The target is a DUF5678 domain-containing protein from Chloroflexota.

Target sequence: MTDVMAMYKDKATRQAFISKGLEIYNSLKAQLEPAHNGEIVAIEPNSGDHVVGKTLGKADKAMFQKHPDTWVLFVRIGQPDANIPLKTW

Starting nanobody (VHH), numbered sequentially along the chain: QVQLVESGGGLVQAGGSLRLSCAASGSIDNIFAMGWYRQAPGKQRELVAVISSSGRTKYADSVEGRSTISSDNAKNTVYLQLSSLKPEDTAVYYCNAGAFLSLSGGGEYDYWGQGTQVTVSS

In silico complex, binder last:
């Protein structure tokens, strides 16, 4: 799966993207935790836009409408070490 | 932990069809995509089809137009419908799931089923 879903060849660029998205997550944290724990927040780091979905697929669909074919950080609310950069696919 | 169980493989005549199933269980909320890979004897494992958690799909060129991947989210099950089967489609078909986990440092993980044999006779 990771070989099909490859997002970045450069690990430093990937890590910088994740760090930028997690900075935005931290700025939203008080309104996200604990009320939405276990849900997914999709964060587009360049615009600062975000969407909360009850599932990854729902957050992805909603973010795709705003930012089609765009790299987005998906974060498990309450467990931000569980995150993944995905292109709104 | 995610567990994947494949079913639906078997022996089929060339030109025939099969439907493979993959049921996911365990910590499934973090699955971002599921798909099918196959490995013929003496060959490298290759992608067949992928479906994302949002329902978008991708196919290998070798099966495009002859396969359909779909999901039943209520059953946490992914299906691969293969049609117009050829002897060259003979392989072990593996379900795969990509997931992300809350671990120290975070991470992406691939989970694999045990495989189901598809044999296409001429």
């Amino acid at each position: 799966m990771t070989d099909v879903m490859a997002m970045y060849k450069d690990k430093a660029t990937r890590q910088a993207f994740i760090s930028k998205g997690l900075e935005i997550y931290n700025s939203l944290k008080a309104q996200l935790e604990p009320a939405h724990n276990g849900e997914i927040v999709a964060i587009e780091p360049n615009s600062g836009d975000h969407v909360v979905g009850k599932t990854l697929g729902k957050a992805d669909k909603a973010m795709f409408q705003k930012h089609p074919d765009t790299w987005v950080l998906f974060v498990r609310i309450g467990q931000p070490d569980a995150n993944i950069p995905l292109k709104t696919w | 932990q995610v567990q994947l169980v494949e079913s639906g493989g078997g022996l089929v005549q060339a030109g025939g069809s099969l439907r493979l199933s993959c049921a996911a269980s365990g910590s499934i909320d973090n699955i971002f995509a599921m798909g099918w890979y196959r490995q013929a004897p003496g060959k490298q494992r290759e992608l067949v089809a992928v479906i994302s958690s949002s329902g978008r799909t991708k196919y290998a060129d070798s099966v495009e137009g002859r396969s359909t991947i779909s999901s039943d989210n209520a059953k946490n099950t992914v299906y691969l419908q293969l049609s117009s089967l050829k002897p060259e489609d003979t392989a072990v078909y593996y379900c795969n799931a990509g997931a992300f986990l809350s671990l120290s440092g975070g991470g992406e993980y691939d989970y694999w089923g045990q495989g189901t044999q598809v044999t296409v006779s001429s």

Nothing here is measured in the lab; all structures and binding effects are computational predictions.

## Design 1: p.Asp29Trp and p.Asp110Ile

The starting nanobody is the first template, meaning the best design so far. Its Asp29 (CDR1) hydrogen-bonds through the backbone to target Arg76, while its Asp110 (CDR3) hydrogen-bonds to target Met1 and Thr2. The sequence containing p.Asp29Trp and p.Asp110Ile is predicted to bind far more loosely, so the template stays.

No reliable binding pose emerges. An isoleucine side chain cannot replace the hydrogen bonds of Asp110, but the bulky tryptophan could also be responsible.

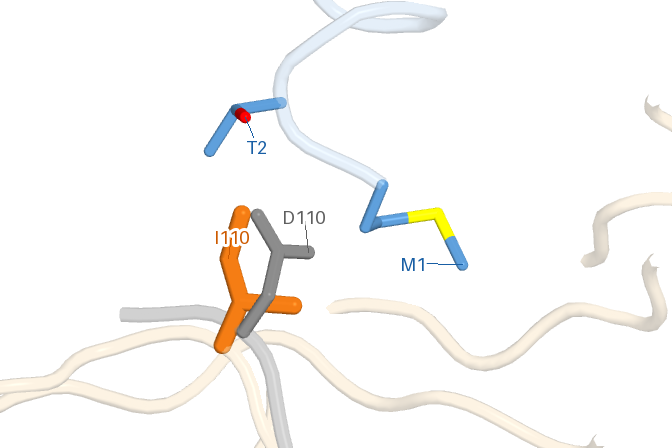
Binder p.Asp110Ile overlaid on the template's pose, with the old side chain gray, the new one orange, and target Met1 and Thr2 blue. Here and below, any dashes link polar atoms that lie close in one sampled model; some don't hold up in repeat predictions, and the text doesn't count them.

## Design 2: p.Gly35Tyr

Binder Gly35 in CDR1 only grazes target Met1. In predicted binding, p.Gly35Tyr underperforms the template and is dropped.

The tyrosine brushes target Val4 and Met5, but binder Ala33 loses its packing against target Met1, and hydrogen bonds from binder Tyr37 and Asp29 disappear. The large ring probably pushes its neighbors out of position.

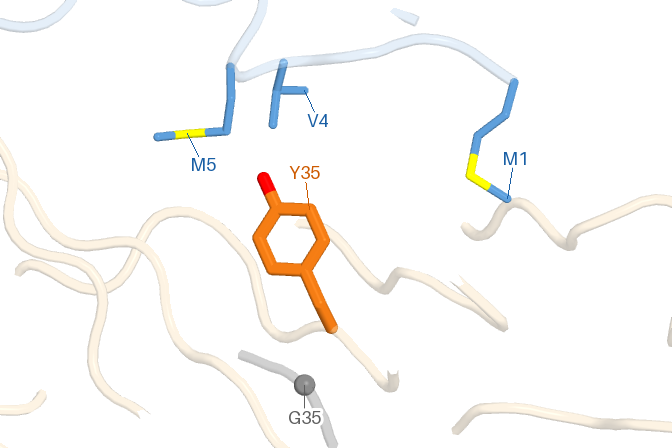
Binder p.Gly35Tyr beside target Met1, Val4 and Met5.

## Design 3: p.Leu101Gly and p.Leu103Gln

Both CDR3 leucines lightly touch target Asp81, and Leu101 also grazes target Ala82. Built from the template, the p.Leu101Gly and p.Leu103Gln variant is the stronger predicted binder and becomes the new template.

Gly101 keeps the same faint contacts and Gln103 has no lasting ones, so the contacts don't explain the gain. Shedding poorly buried hydrophobic side chains may suit the loop, though neither mutation can be credited alone.

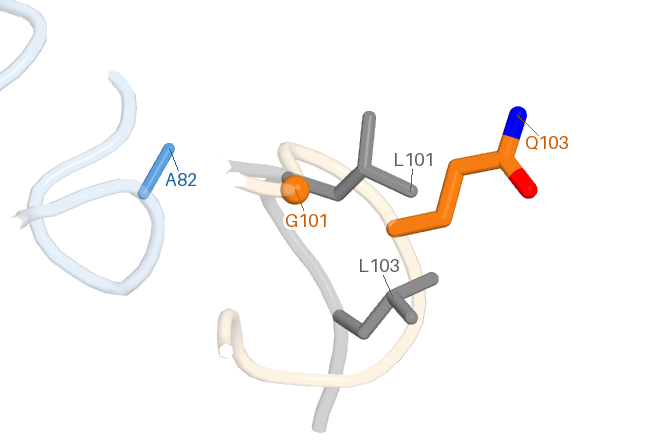
Binder p.Leu101Gly and p.Leu103Gln near target Ala82.

## Design 4: p.Arg56Ile

Binder Arg56 in CDR2 forms a salt bridge with target Asp60 and lies against target Phe64 and Trp89. Predicted affinity for the p.Arg56Ile variant goes down sharply, so the arginine stays.

The variant cannot be placed on the target with confidence. Arginine offers a charged tip for the carboxylate and a long side chain for the aromatic rings, and the shorter, neutral isoleucine probably fills neither role.

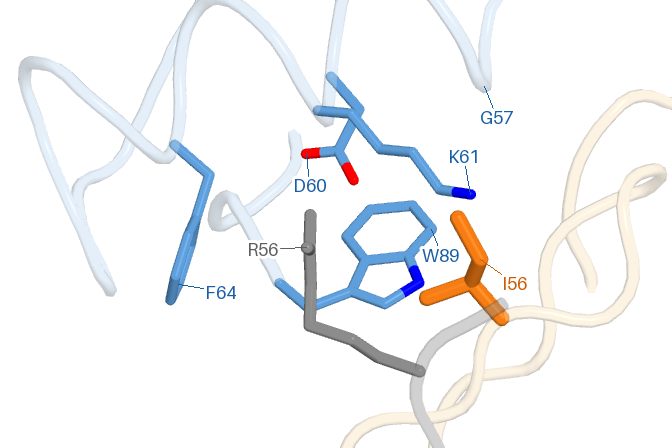
Binder p.Arg56Ile with target Asp60, Phe64 and Trp89.

## Design 5: p.Ala33Ser and p.Phe100Leu

Binder Ala33 (CDR1) rests against target Met1 and Met5, and binder Phe100 (CDR3) covers target Ala82, Asn83 and Ile84. Together, p.Ala33Ser and p.Phe100Leu seem to hurt predicted binding badly, and neither is kept.

The pose shifts. Ser33 has no stable contact, while Leu100 keeps the ring's partners and adds target Leu56. Binder Val50 trades target Met1 for Trp89, and binder Asn96 loses its hydrogen bond to that methionine. A hydroxyl may be unwelcome among methionines, or leucine may fit less well than the ring; this pair cannot separate the two.

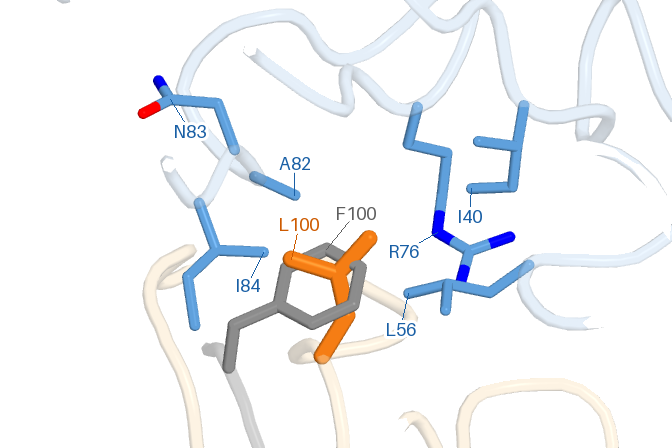
Binder p.Phe100Leu with target Leu56, Ala82, Asn83 and Ile84.

## Design 6: p.Ser52Ala

Binder Ser52 in CDR2 sits against target Trp89. Consider p.Ser52Ala, which tends to leave predicted binding alone and does not replace the template.

Alanine still meets the tryptophan, suggesting that this contact needs no hydroxyl. Nearby, binder Ser54 loses its hydrogen bond to target Asp60 and its packing against target Gly57 and Lys61, at little apparent cost.

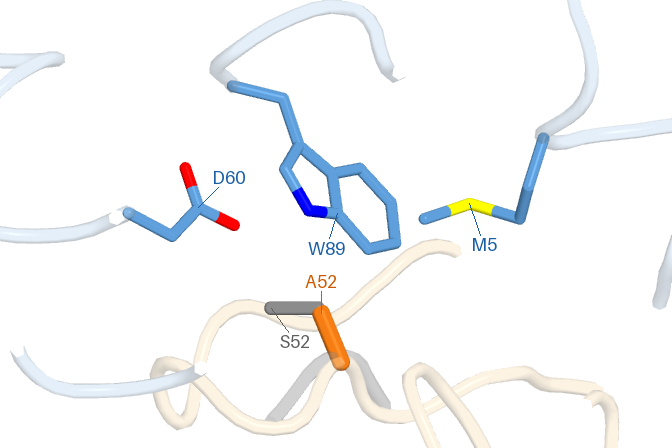
Binder p.Ser52Ala with target Met5, Asp60 and Trp89.

## Design 7: p.Ser53Ala and p.Ser102Lys

Binder Ser53 (CDR2) skims target Leu56 and Gly57, while binder Ser102 (CDR3) has no consistent partner in the template. The sequence containing p.Ser53Ala and p.Ser102Lys is predicted to bind about as tightly as before, and the template stands.

Ala53 settles against target Leu56, and Lys102 just reaches target Asp81 and Ala82 without forming a salt bridge. Both changes may be too peripheral to matter, or their effects may cancel.

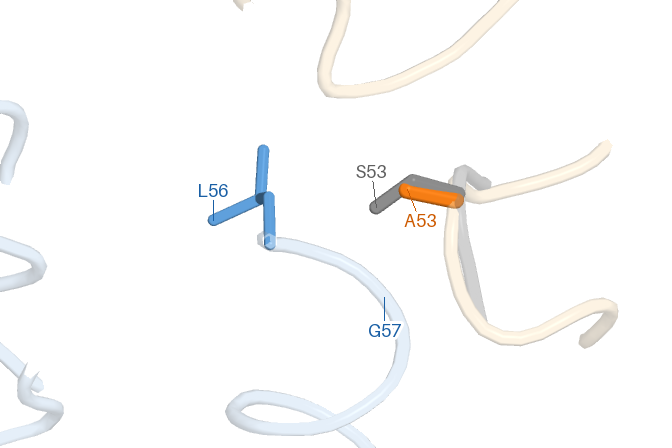
Binder p.Ser53Ala beside target Leu56 and Gly57.

## Design 8: p.Phe100Pro

Binder Phe100 lies across target Ala82, Asn83 and Ile84. Against the template, p.Phe100Pro underperforms by a wide margin in predicted binding and is discarded.

There is no dependable pose to inspect. Proline removes the aromatic surface and restricts the backbone, so it may disrupt both the packing and the shape of CDR3.

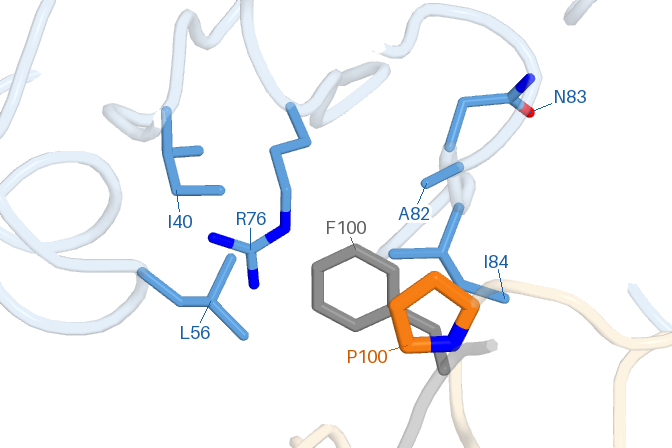
Binder p.Phe100Pro with target Ile40, Leu56, Ala82, Asn83 and Ile84.

## Design 9: p.Ser53Leu

Binder Ser53 makes only glancing contact with target Leu56 and Gly57. Made from the template, the p.Ser53Leu variant is the weaker predicted binder and is set aside.

Leucine presses against both residues, and binder Phe100 also reaches target Leu56, but binder Ser54 loses its packing against target Gly57 and Asp60. Since alanine appears tolerated in design 7, the likely problem is bulk that displaces the loop.

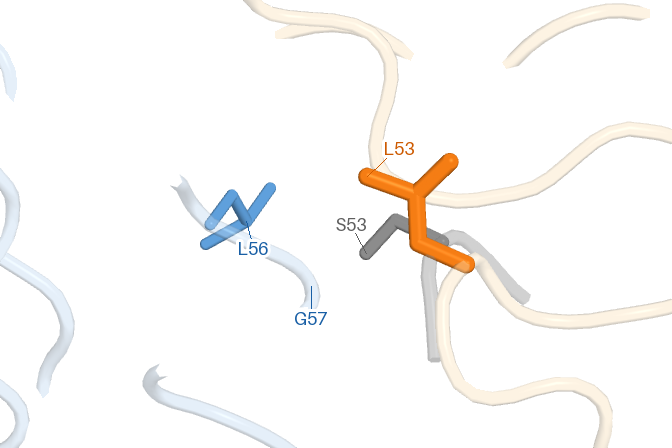
Binder p.Ser53Leu beside target Leu56 and Gly57.

## Design 10: p.Ser52Arg

The template still has Ser52 resting on target Trp89. Predicted affinity for the p.Ser52Arg variant goes up, making it the new template.

Arg52 keeps that contact, reaches target Met5, forms a salt bridge with target Asp60 and hydrogen-bonds to the backbone of target Lys87. Binder Val50 and Phe100 also gain packing against target Trp89 and Leu56, respectively. Length and positive charge probably let arginine engage partners that serine and alanine cannot.

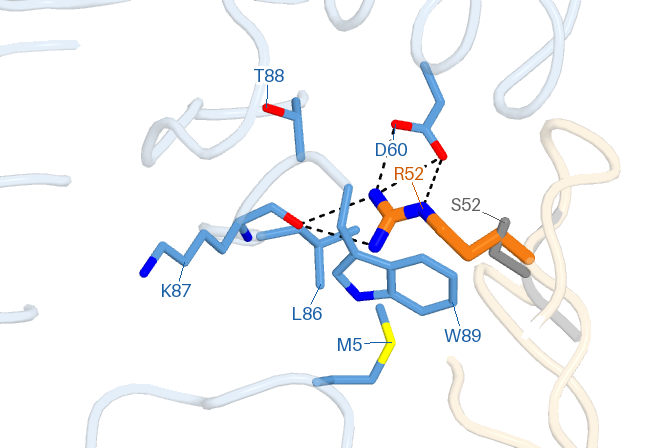
Binder p.Ser52Arg with target Met5, Asp60, Lys87 and Trp89.

## Design 11: p.Ser54Pro

Binder Ser54 in CDR2 sits against Asp60 and Lys61 on a target helix. The p.Ser54Pro mutation seems to hurt modelled binding severely, so serine stays.

Pro54 makes no persistent contact, although binder Phe32 picks up target Met1 and binder Arg52 picks up target Leu86. Design 6 sheds some Ser54 contacts cheaply, so proline's backbone constraint may be the larger problem.

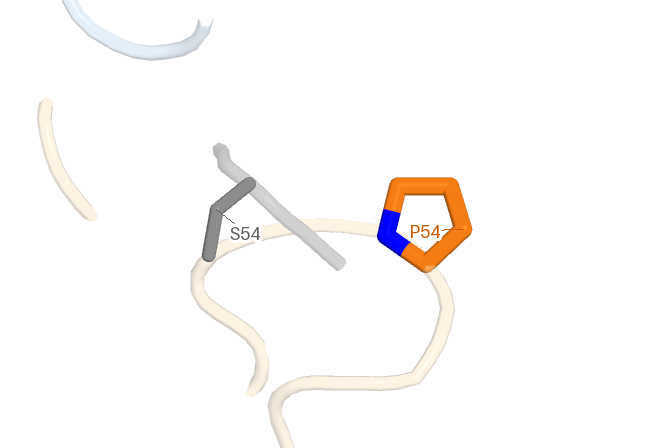
Binder p.Ser54Pro, with the template overlaid on the new pose and no target residue near enough to draw.

## Design 12: p.Asn30Asp and p.Tyr109Lys

Binder Asn30 (CDR1) hydrogen-bonds to target Arg76, and binder Tyr109 (CDR3) brushes target Thr2. Consider p.Asn30Asp with p.Tyr109Lys, a pair that tends to worsen predicted binding and is not carried forward.

Asp30 forms a salt bridge with target Arg76, Lys109 has no regular partner, and binder Phe32 gains target Met1. These contacts offer no clear reason for the decline.

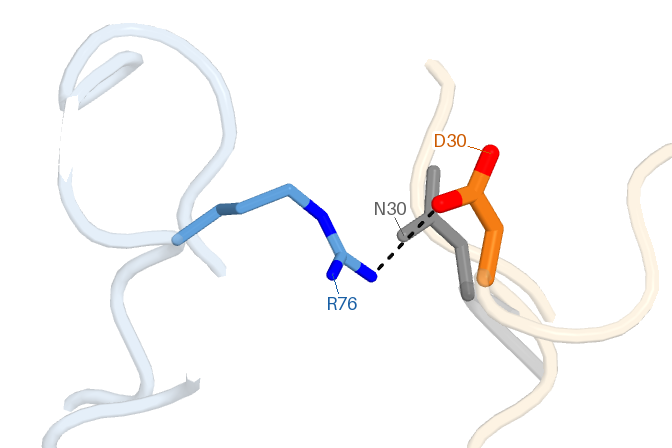
Binder p.Asn30Asp in the double mutant, beside target Arg76.

## Design 13: p.Asn30Asp

Here the only residue changed is binder Asn30, the hydrogen-bond partner of target Arg76. The sequence containing p.Asn30Asp is predicted to bind with essentially unchanged tightness, so the template keeps asparagine.

The salt bridge forms again, perhaps only repaying the cost of stripping water from the charges. The comparison points to p.Tyr109Lys, alone or in combination, as the liability in design 12. That tyrosine may support CDR3 despite its slight contact with the target.

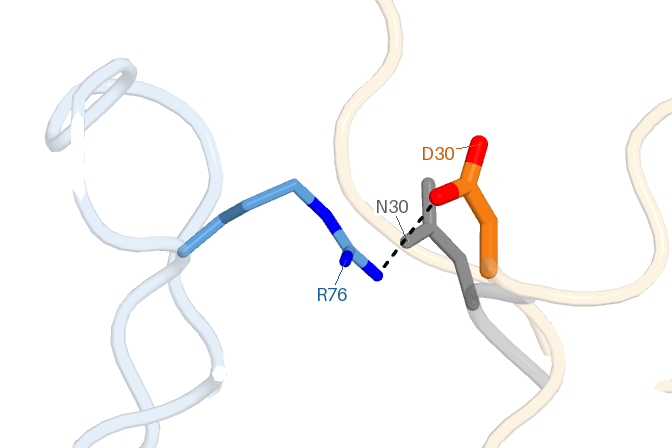
Binder p.Asn30Asp as a single mutation, beside target Arg76.

## Design 14: p.Arg52Asn and p.Ser102Ile

Binder Arg52 engages target Met5, Asp60, Lys87 and Trp89, while binder Ser102 now grazes target Asp81 and Ala82. The set p.Arg52Asn and p.Ser102Ile falls far short of the template in predicted binding and is dropped.

Asn52 retains only target Trp89, and Ile102 skims target Gln79. Losing the arginine's salt bridge and hydrogen bond is a plausible cause given design 10, but the isoleucine may contribute.

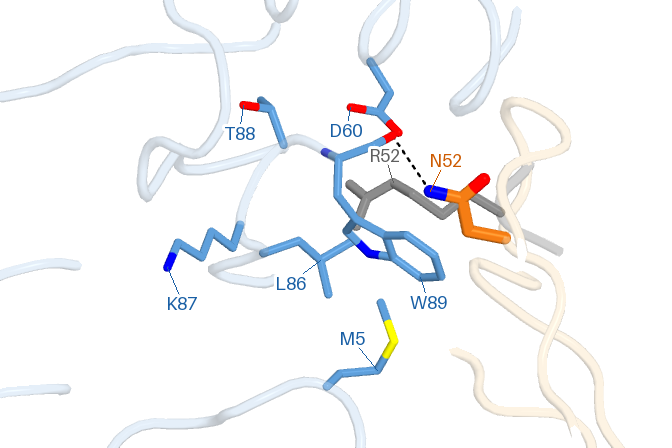
Binder p.Arg52Asn with target Met5, Asp60, Lys87 and Trp89.

## Design 15: p.Ser104Gly

Binder Ser104 in CDR3 makes a backbone-to-backbone hydrogen bond with target Asp81 and also hydrogen-bonds to target Asn83. Built on the template, the p.Ser104Gly variant is the stronger predicted binder and takes its place.

Gly104 has no lasting target contact, while framework Tyr37 of the binder gains packing against target Met1. The local contacts don't account for the improvement. Glycine may relax the loop and let the rest of the nanobody seat better.

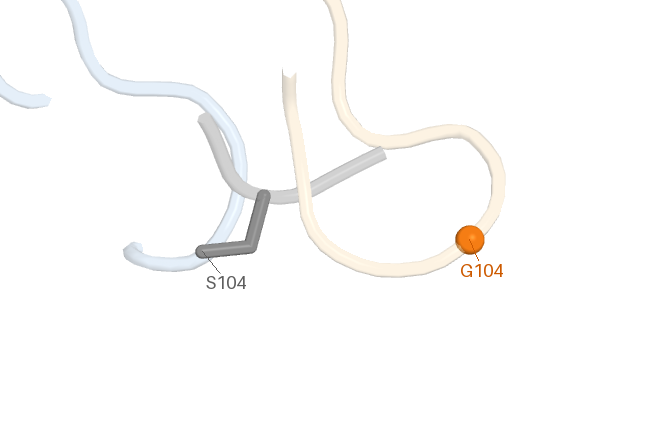
Binder p.Ser104Gly, with the template overlaid on the new pose and no target residue near enough to draw.

## Design 16: p.Gly98Met

Binder Gly98 in CDR3 is in marginal contact with target Met1. The p.Gly98Met mutation seems to hurt computed binding greatly, so glycine remains.

Met98 leans on target Met5, and the backbone of binder Gly106 gains a hydrogen bond to target Arg14. However, target Met1 loses its packing with binder Ala33 and Val50 and its hydrogen bond with binder Tyr37. As in design 2, added bulk probably crowds the target's N-terminal methionine.

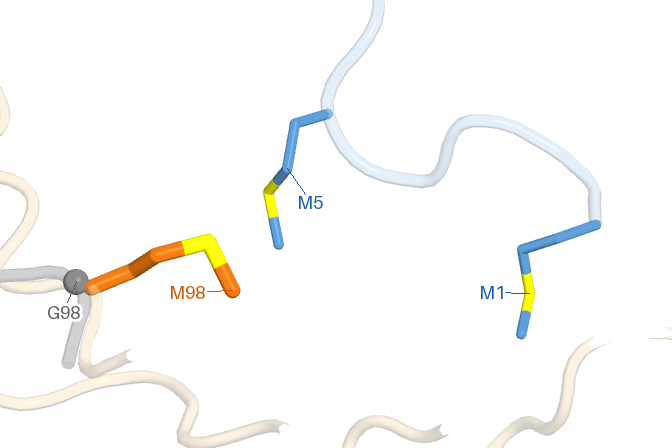
Binder p.Gly98Met beside target Met1 and Met5.

## Design 17: p.Ser54Phe

Binder Ser54 still rests against target Asp60 and Lys61. Consider p.Ser54Phe, which tends to worsen predicted binding a great deal and is not kept.

The ring retains both partners and adds target Gly57 and Phe64, so lost contact is not the explanation. It may shield the charged helix residues from water while offering no polar partner in return.

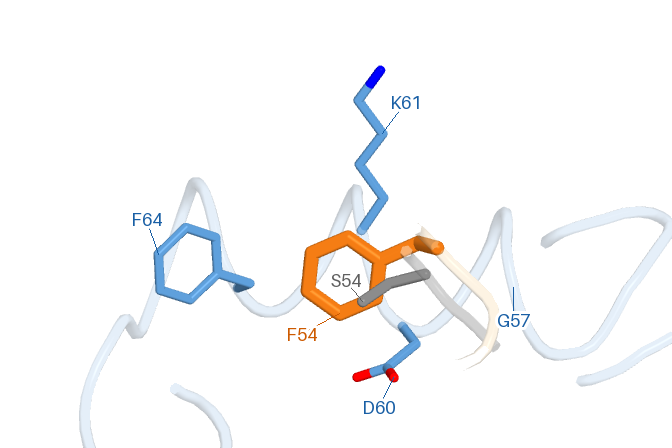
Binder p.Ser54Phe with target Gly57, Asp60, Lys61 and Phe64.

## Design 18: p.Phe100Leu

In this template, Phe100 covers target Leu56, Ala82, Asn83 and Ile84. The sequence containing p.Phe100Leu is predicted to bind much more loosely, so phenylalanine stays.

Leucine touches the same residues. Around it, binder Phe32 gains target Leu56, binder Ser53 hydrogen-bonds to the backbone of target Gly57, and binder Tyr109 replaces Glu108 against target Ile84. The broad, flat ring probably fits this surface better than a branched side chain. The mutation is damaging by itself here, so it could also explain design 5, though that doesn't clear p.Ala33Ser.

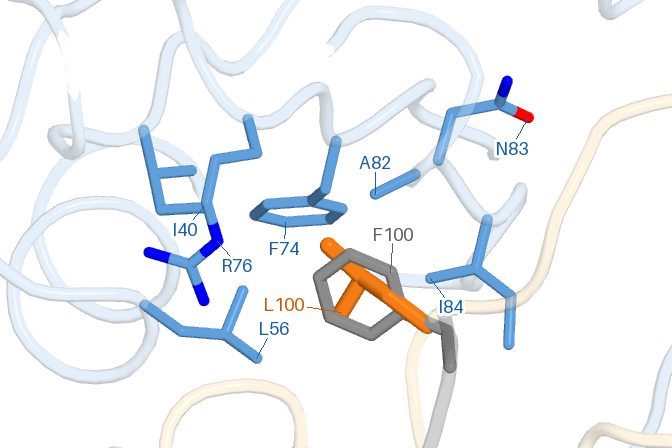
Binder p.Phe100Leu with target Leu56, Phe74, Ala82, Asn83 and Ile84.

## What the predictions favor

The best overall is design 15, which carries p.Ser52Arg, p.Leu101Gly, p.Leu103Gln and p.Ser104Gly. It is predicted to bind far better than the starting nanobody, with a confidently modelled interface.

Final sequence: QVQLVESGGGLVQAGGSLRLSCAASGSIDNIFAMGWYRQAPGKQRELVAVIRSSGRTKYADSVEGRSTISSDNAKNTVYLQLSSLKPEDTAVYYCNAGAFGSQGGGGEYDYWGQGTQVTVSS

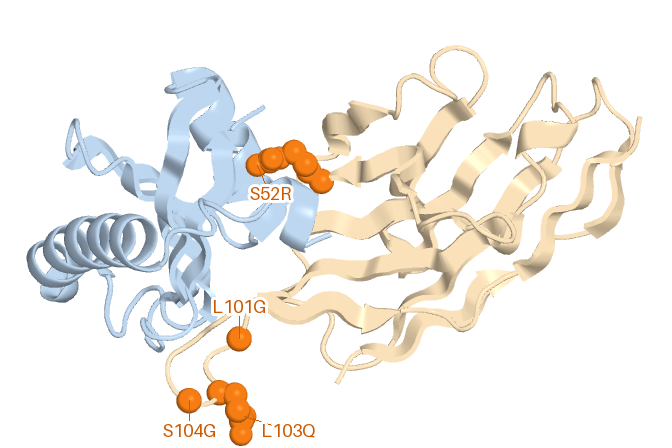
The whole final complex, with the target pale blue, the binder pale orange and the side chains that differ from the start as orange spheres.

At the target's N-terminus, the predictions favor a snug site for Met1, with binder Ala33 and Val50 supplying nonpolar packing and binder Tyr37, Asn96 and Asp110 hydrogen-bonding to its backbone. The neighboring binder positions 35 and 98 do better as glycine than with the bulky residues tried.

Around target Asp60 and Trp89, they favor arginine at binder positions 52 and 56. In the final model, Arg52 holds the salt bridge and Arg56 lies against target Phe64 and Trp89. Between them, binder position 53 prefers a small side chain, and 54 prefers serine to proline or phenylalanine.

Over target Leu56 and Ala82 to Ile84, they favor the aromatic binder Phe100. Binder Phe32 and Glu108 also meet target Ile84, and Glu108 pairs with target Arg14, though neither is tested by mutation. Opposite target Arg76, binder position 30 accepts asparagine or aspartate. In CDR3, the predictions favor Gly101 together with Gln103, as well as Gly104, and probably disfavor lysine at 109.

Above all, the predictions argue against crowding target Met1, giving up either CDR2 arginine, putting proline at binder position 54 or 100, and adding hydrophobic bulk merely because it touches more of the target.